# Designing a minibinder against an SRPBCC family protein

The surface this binder covers is mostly a helical stretch of the target, rich in methionine, phenylalanine and other oily side chains, with lysines along its border. Nearby loops and an exposed strand edge complete the site. The target is an SRPBCC family protein from Planctomycetota, and the binder has 89 residues, with three helices and a long acidic loop.

Target sequence: MAGFTITRHIAAGPETVFERASDFHHAPQVIPAIVRVEMLTDGPVRVGTRFRETRMMFKREATETMEVLEFERPHRYLLGMESCGCRYRTEFRFTPNGQGTNVQMQFDGRPLTFFAKVMSVLMKPMMKSLAKMVEKDLDDLKAAIESGKARGA

Starting binder: GFNLNDEEDYLELFSLMQDFAKENGDDPEGIYAFLEEALELLEALANDDFDFDDDDEDVKYDDDEEIADVIEEVQEAKAKAEAKMEAQQ

All structures and outcomes here are model predictions, and experiments might show different effects on binding. Each step makes several mutations in the binder and is compared with the baseline, the best design so far. Residues belong to the binder unless marked as the target's.

1. What happens with Glu8 to Asp, Glu23 to Asn and Ile67 to Val? The design ranks about the same, and the baseline stays. Glu8 rests against target Lys59, whereas the shorter Asp only grazes that loop. Position 23 has no steady contact in either form, and position 67 merely brushes target Val121 and Lys124. These positions seem to contribute little.

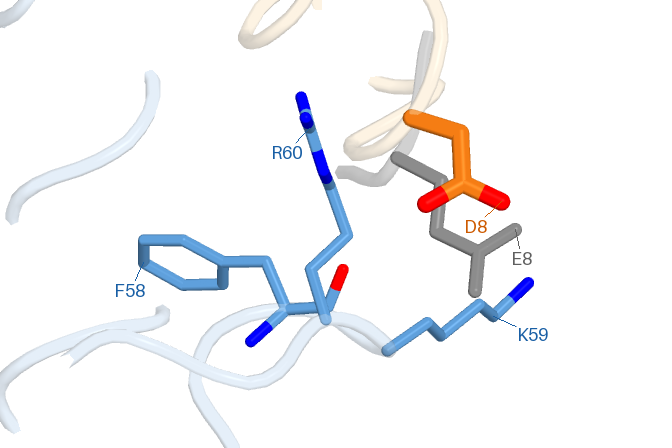
Glu8 to Asp beside target Phe58, Lys59 and Arg60, with the old side chain gray, the new one orange and the target's residues blue. These views use one predicted model apiece and draw its polar contacts as dashes; the description keeps to bonds found in a majority of the models.

2. How do Glu7 to Pro, Phe14 to Trp and Val70 to Thr fare? They are predicted to diminish binding and are dropped. Pro7 still touches target Phe58 and Met126 but cannot make the glutamate's hydrogen bond to target Ser129. Trp14 keeps the contacts with target Met119 and Met123, and Thr70 adds target Val118 to Val121. The lost hydrogen bond may matter, as may Phe50 and Phe52 slipping off target Lys124.

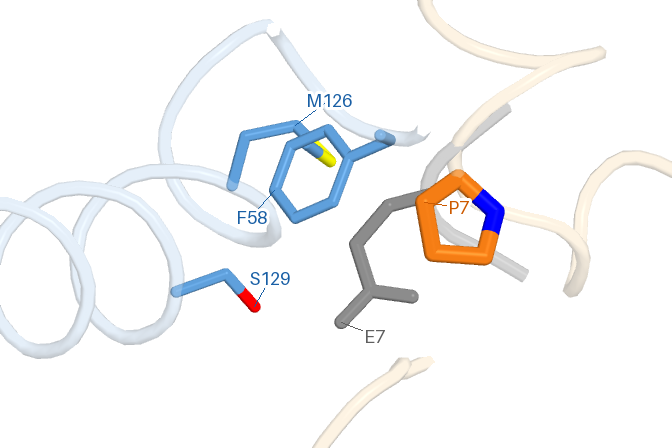
Glu7 to Pro with target Phe58, Met126 and Ser129.

3. What comes of Tyr10 to Phe, Asp62 to Glu and Glu73 to Ile? The variant ranks worse and is set aside. Without its hydroxyl, the ring at position 10 loses its hydrogen bond to the backbone of target Leu122. Ile73 stays against target Phe114 but has no charge to pair with target Lys117. Glu62 preserves the backbone bond to target Gly3, so the lost polar links are the likelier causes.

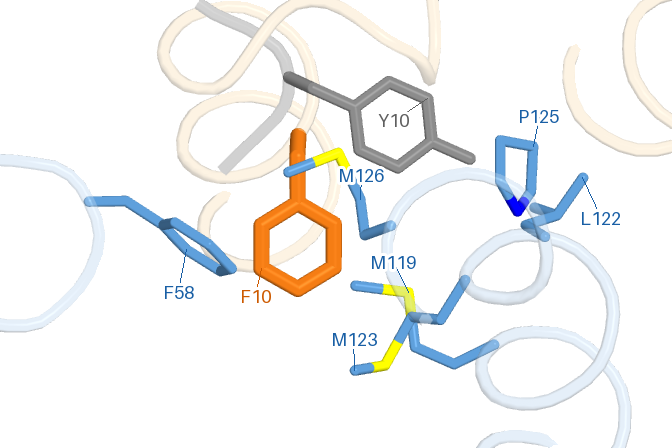
Tyr10 to Phe among target Phe58, Met119, Leu122, Met123, Pro125 and Met126.

4. Do Glu12 to Pro, Glu65 to Leu and Val70 to Thr change the picture? Predicted binding is essentially unchanged, so the baseline holds. Pro12 settles against target Arg60, which Glu12 only skims. Leu65 gives up a salt bridge to target Lys117 but keeps touching it and reaches target Val121, while Thr70 again adds target Val118. The extra packing may offset the lost bridge and Tyr10's lost hold on target Leu122.

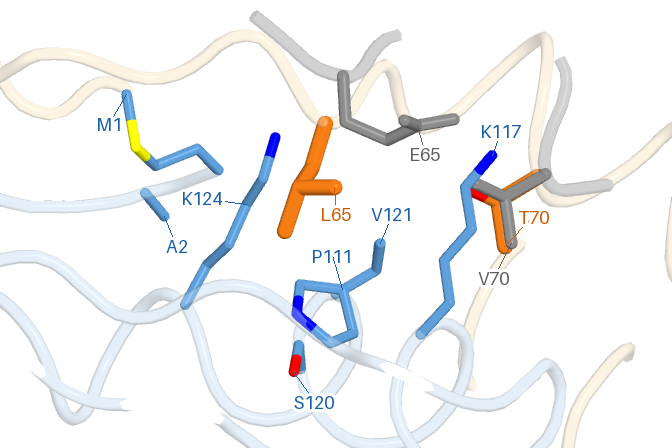
Glu65 to Leu and Val70 to Thr near target Lys117, Ser120, Val121 and Lys124.

5. What about Phe14 to Trp, Leu45 to Ile and Asp54 to Glu? Together they are predicted to boost binding, and all three enter the baseline. Trp14, on the first helix, retains target Met119 and Met123, adds target Leu122 and hydrogen bonds to the backbone of target Met119. Its ring NH is a donor that phenylalanine lacks. Ile45, on the second helix, touches target Leu122 as well as Pro125, while Glu54 loses the aspartate's contact with target Lys128. Fuller packing around target Leu122 plausibly helps, although Trp14 brings no overall gain in step 2, where that contact and the hydrogen bond are absent.

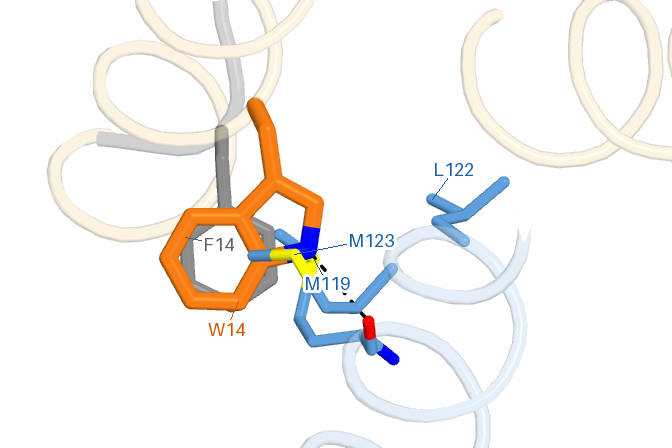
Phe14 to Trp against target Met119, Leu122 and Met123.

6. Where do Tyr10 to Leu, Trp14 to Ile and Glu73 to Phe lead? The design is far less likely to bind, by the model, and is discarded. It cannot be placed reliably on the target, so its contacts are unknown. In the baseline, Tyr10 and Trp14 both cover the target helix and hydrogen bond to its backbone, which leucine and isoleucine side chains cannot do. Phe73 also removes the charge facing target Lys117.

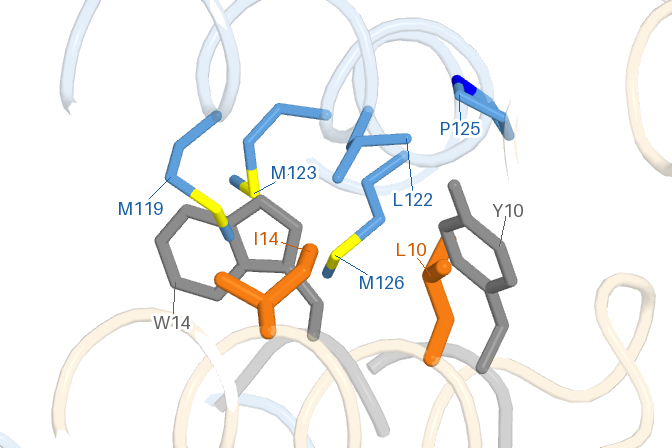
Trp14 to Ile and Tyr10 to Leu with target Met119, Leu122, Met123, Pro125 and Met126.

7. What is the effect of Glu8 to Arg, Met17 to Asn and Phe34 to Val? The result ranks far worse, and none is kept. Arg8 puts a positive charge where glutamate pairs with target Lys59, and makes no steady contact. Polar Asn17 holds target Met119 but loses Leu122. Val34 no longer reaches target Phe115, Val118 or Met119, all covered by the phenylalanine. Stripping this oily patch is probably costly.

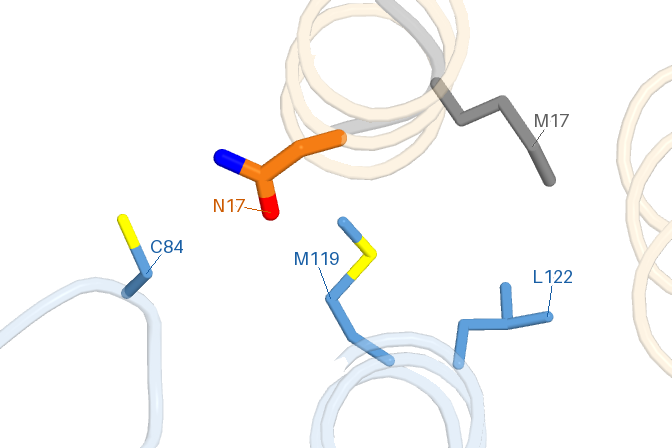
Met17 to Asn near target Cys84, Met119 and Leu122.

8. How does the binder respond to Tyr10 to Phe, Asp58 to Ser and Val74 to His? Predicted binding diminishes sharply, with no dependable pose, and the baseline stands. Phe10 again lacks the hydroxyl. Ser58 removes the charge that pairs with target Arg8, beside a backbone bond to target Thr7. His74 puts a larger, polar ring where valine meets target Val118. Any of these could contribute.

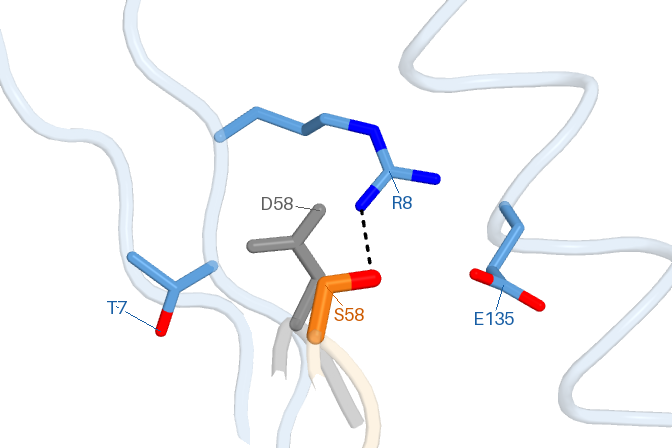
Asp58 to Ser with target Thr7, Arg8 and Glu135.

9. What follows from Gln18 to Phe, Asp58 to Ser and Val70 to Trp? This variant ranks far worse and is rejected, its position on the target uncertain. Gln18 lies against target Cys84 and Met119, and Val70 against target Val121, so large rings might crowd both sites. Ser58 recurs, but its companions prevent a separate verdict.

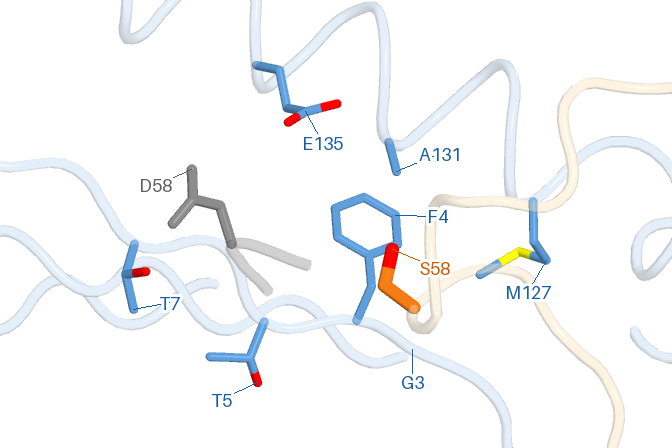
Asp58 to Ser, laid onto the baseline's pose, near target Gly3, Phe4, Thr5, Thr7 and Glu135.

10. What do Ile31 to Val, Leu42 to Val and Ile45 to Thr do? They make the design much less likely to bind, by the model, and are abandoned. No convincing complex emerges. In the baseline, these second-helix residues cover target Phe115, Val121, Leu122 and Pro125. Shortening all three, and making one polar, probably weakens that hydrophobic face.

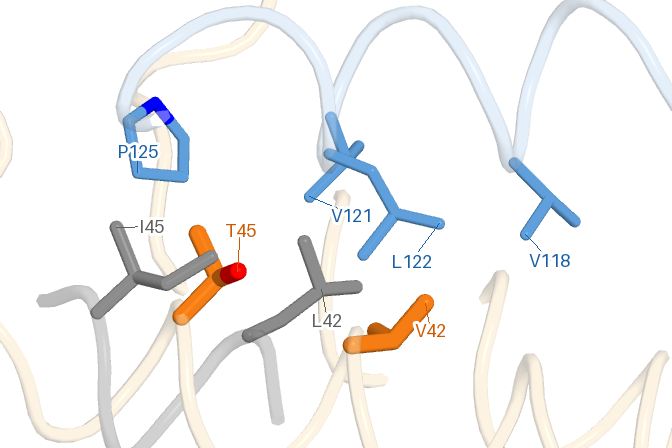
Ile45 to Thr and Leu42 to Val facing target Val118, Val121, Leu122 and Pro125.

11. How do Glu8 to Gln, Phe50 to Trp and Glu65 to Asp compare? They rank worse, leaving the baseline in place. Neutral Gln8 loses the salt bridge to target Lys59. The shorter Asp65 loses the one to target Lys117, though its backbone bonds to target Lys124. Trp50 sits on target Pro125 just as phenylalanine does, so weaker charge pairing is a plausible explanation.

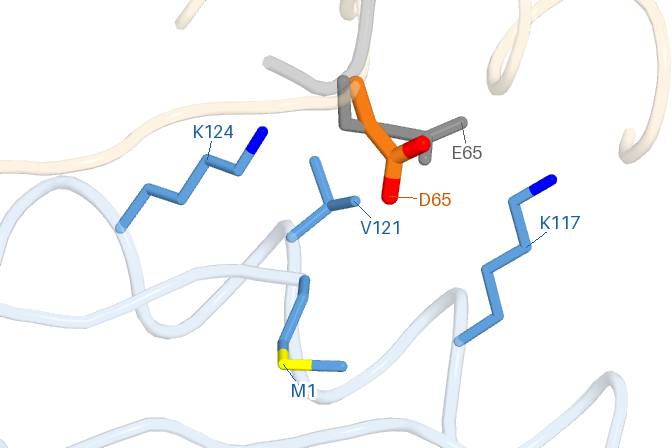
Glu65 to Asp near target Met1, Lys117, Val121 and Lys124.

12. What results from Leu41 to Lys, Leu42 to Gln and Asp51 to Tyr? The set is predicted to diminish binding greatly and is not adopted. The model finds no trustworthy arrangement. Both leucines normally touch target Leu122, and burying charged or polar groups there would cost them their contact with water. Asp51 has no steady target contact to lose.

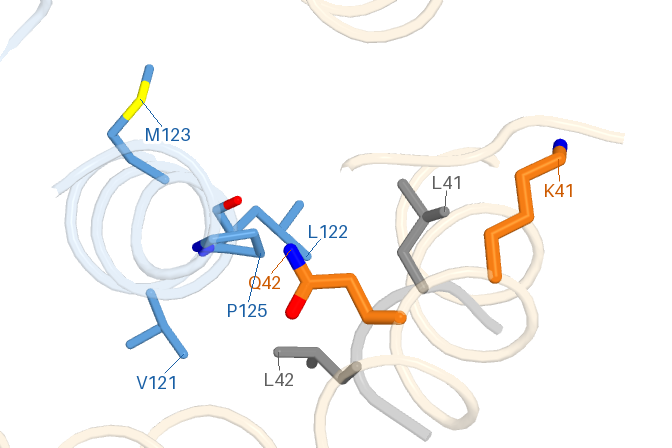
Leu42 to Gln and Leu41 to Lys, laid onto the baseline's pose, with target Val121, Leu122, Met123 and Pro125.

13. And Leu41 to Val, Asp62 to Val and Glu73 to Met? The design is less likely to bind, by the model, so the baseline remains. Val41 still meets target Leu122, and Val62 keeps the backbone bond to target Gly3. Met73 lies against target Phe114 and Lys117 but cannot form the salt bridge. That is the clearest loss, and new packing elsewhere apparently does not make up for it.

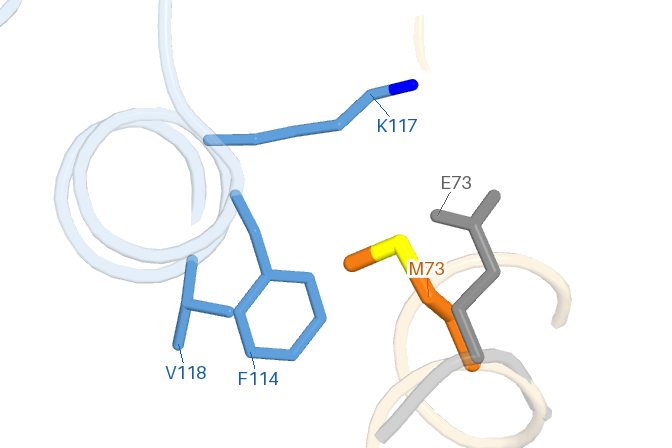
Glu73 to Met beside target Phe114, Lys117 and Val118.

14. What happens with Gln18 to Ile, Phe34 to Asn and Glu65 to Ser? The variant ranks far worse and goes no further. The binder shifts on the target: Ile18 leaves target Cys84 and Met119, Asn34 leaves target Phe115, Val118 and Met119, and Ser65 has no bridge to target Lys117. Together with step 7, this suggests that position 34 needs a large hydrophobic side chain.

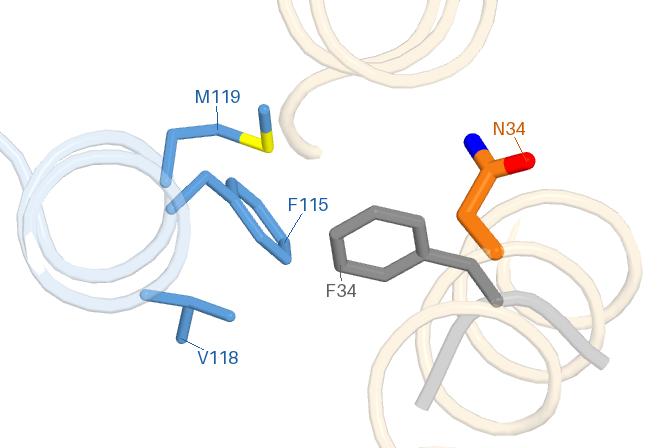
Phe34 to Asn with target Phe115, Val118 and Met119.

15. How do Glu7 to Ile, Phe52 to Met and Asp56 to Glu turn out? Binding is predicted to diminish, and they are left behind. Ile7 keeps target Met126 but, like proline, loses the hydrogen bond to target Ser129. Met52 retains target Met127 and lets go of Lys124. Glu56 still sits near the like charge of target Glu135, so any repulsion presumably persists.

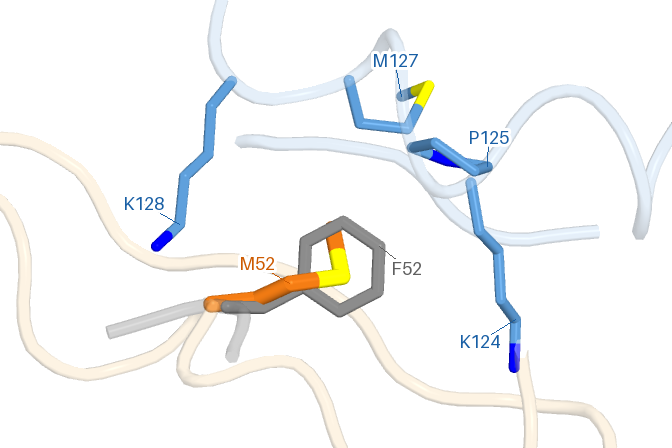
Phe52 to Met near target Lys124, Pro125, Met127 and Lys128.

16. What comes of Glu7 to Met, Ile45 to Thr and Phe52 to His? The design ranks far worse, has no reliable pose and is dropped. Methionine is a poor substitute for the carboxylate that bonds to target Ser129. Thr45 brings a hydroxyl toward target Leu122 and Pro125, and His52 a polar ring toward target Met127. All three are plausible liabilities.

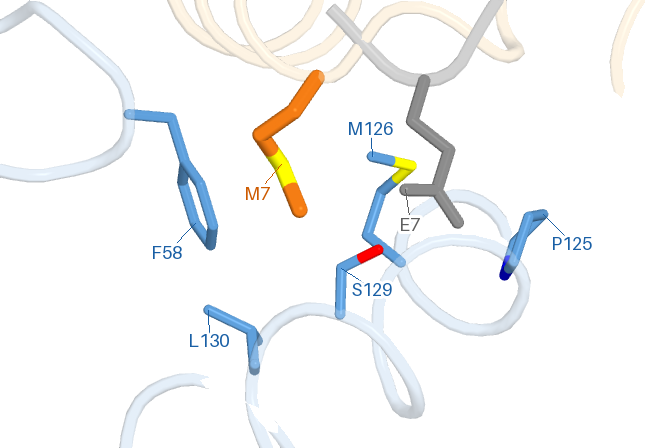
Glu7 to Met with target Phe58, Pro125, Met126, Ser129 and Leu130.

17. Do Glu7 to Asp, Gln18 to Leu and Leu42 to Ala make a difference? The ranking is about level, and the baseline is retained. Asp7 preserves the hydrogen bond to target Ser129 and adds contact with target Phe58. Leu18 covers target Cys84 and Met119 as glutamine does. Ala42 loses target Val121 and hardly reaches Leu122, so bulk here seems dispensable, unless the other mutations compensate.

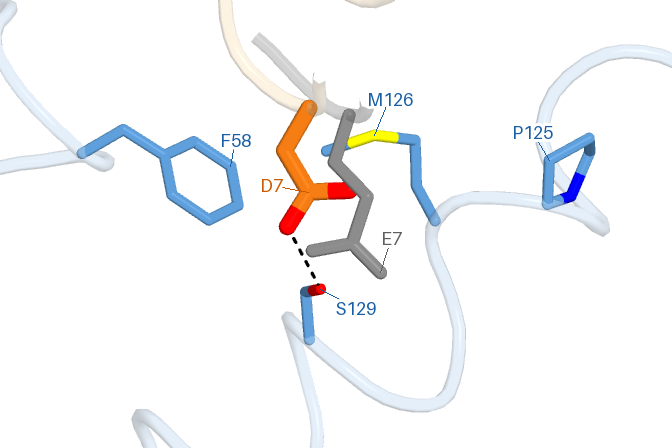
Glu7 to Asp beside target Phe58, Pro125, Met126 and Ser129.

18. What is the effect of Ala21 to Met, Asp62 to Val and Val70 to Thr? The design is more likely to bind, by the model, and becomes the baseline. Met21 reaches target Phe115, where alanine has no steady contact. Val62 trades its backbone bond to target Gly3 for packing on target Val121 and Lys124, and Thr70 spans target Val118 and Val121. The loop slides along the target strand, with Asp58 leaving target Thr7 and Arg8 for Thr5, while Asp19 gains a salt bridge to target Arg60. Wider hydrophobic coverage may explain the gain, but Val62 and Thr70 also appear in variants that do not improve, and Met21 is never tested alone.

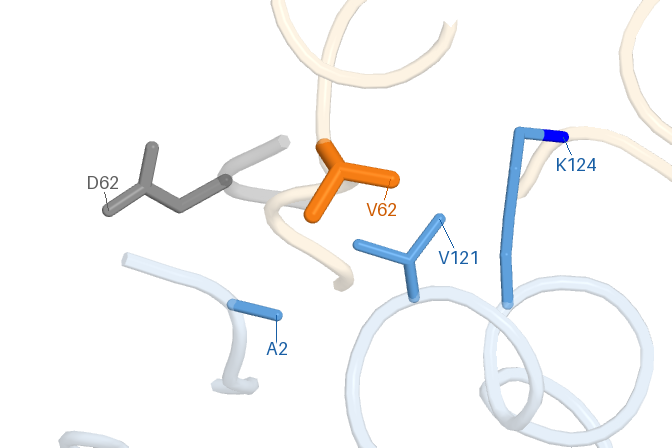
Asp62 to Val, with the old binder laid onto the new pose, near target Ala2, Val121 and Lys124.

The best design overall combines the mutations of steps 5 and 18. It ranks far better than the start, and its interface is predicted with confidence.

Final binder: GFNLNDEEDYLELWSLMQDFMKENGDDPEGIYAFLEEALELLEAIANDDFDFDEDDEDVKYVDDEEIADTIEEVQEAKAKAEAKMEAQQ

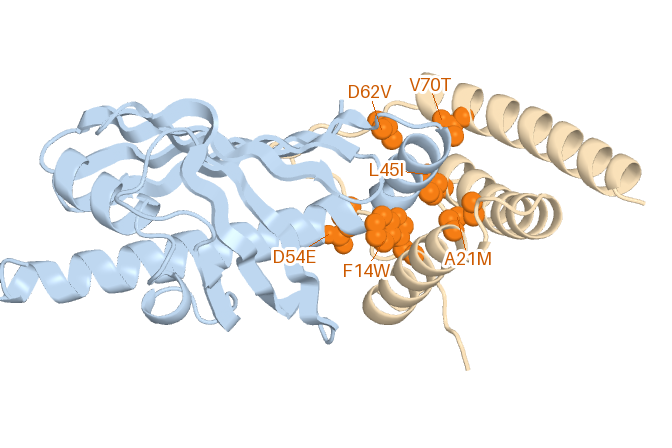
The final complex, with the target pale blue, the binder pale orange and side chains that differ from the start shown as orange spheres.

The predictions favor broad hydrophobic coverage of the target's helical face from Phe114 to Met127, especially Phe115, Met119 and Leu122. Tyr10 and Trp14 suit it by combining aromatic packing with hydrogen bonds to the target backbone. Phe34 supplies bulk, supported by nonpolar Met17, Met21, Ile31, Leu41 and Ile45. Position 42 can be small, and valine or threonine fits at 70.

Around that core, the model prefers an acid at 7 for target Ser129, glutamate at 73 for target Lys117, and further acids near target Lys59 and Arg60. The long loop pairs with the target strand through its backbone, in a register that can vary. Because the mutations come in groups, each preference is an inference. On that basis, avoid shrinking the aromatic anchors, placing polar groups at 17, 34, 41 or 45, or replacing the acids at 7 and 73 with nonpolar side chains.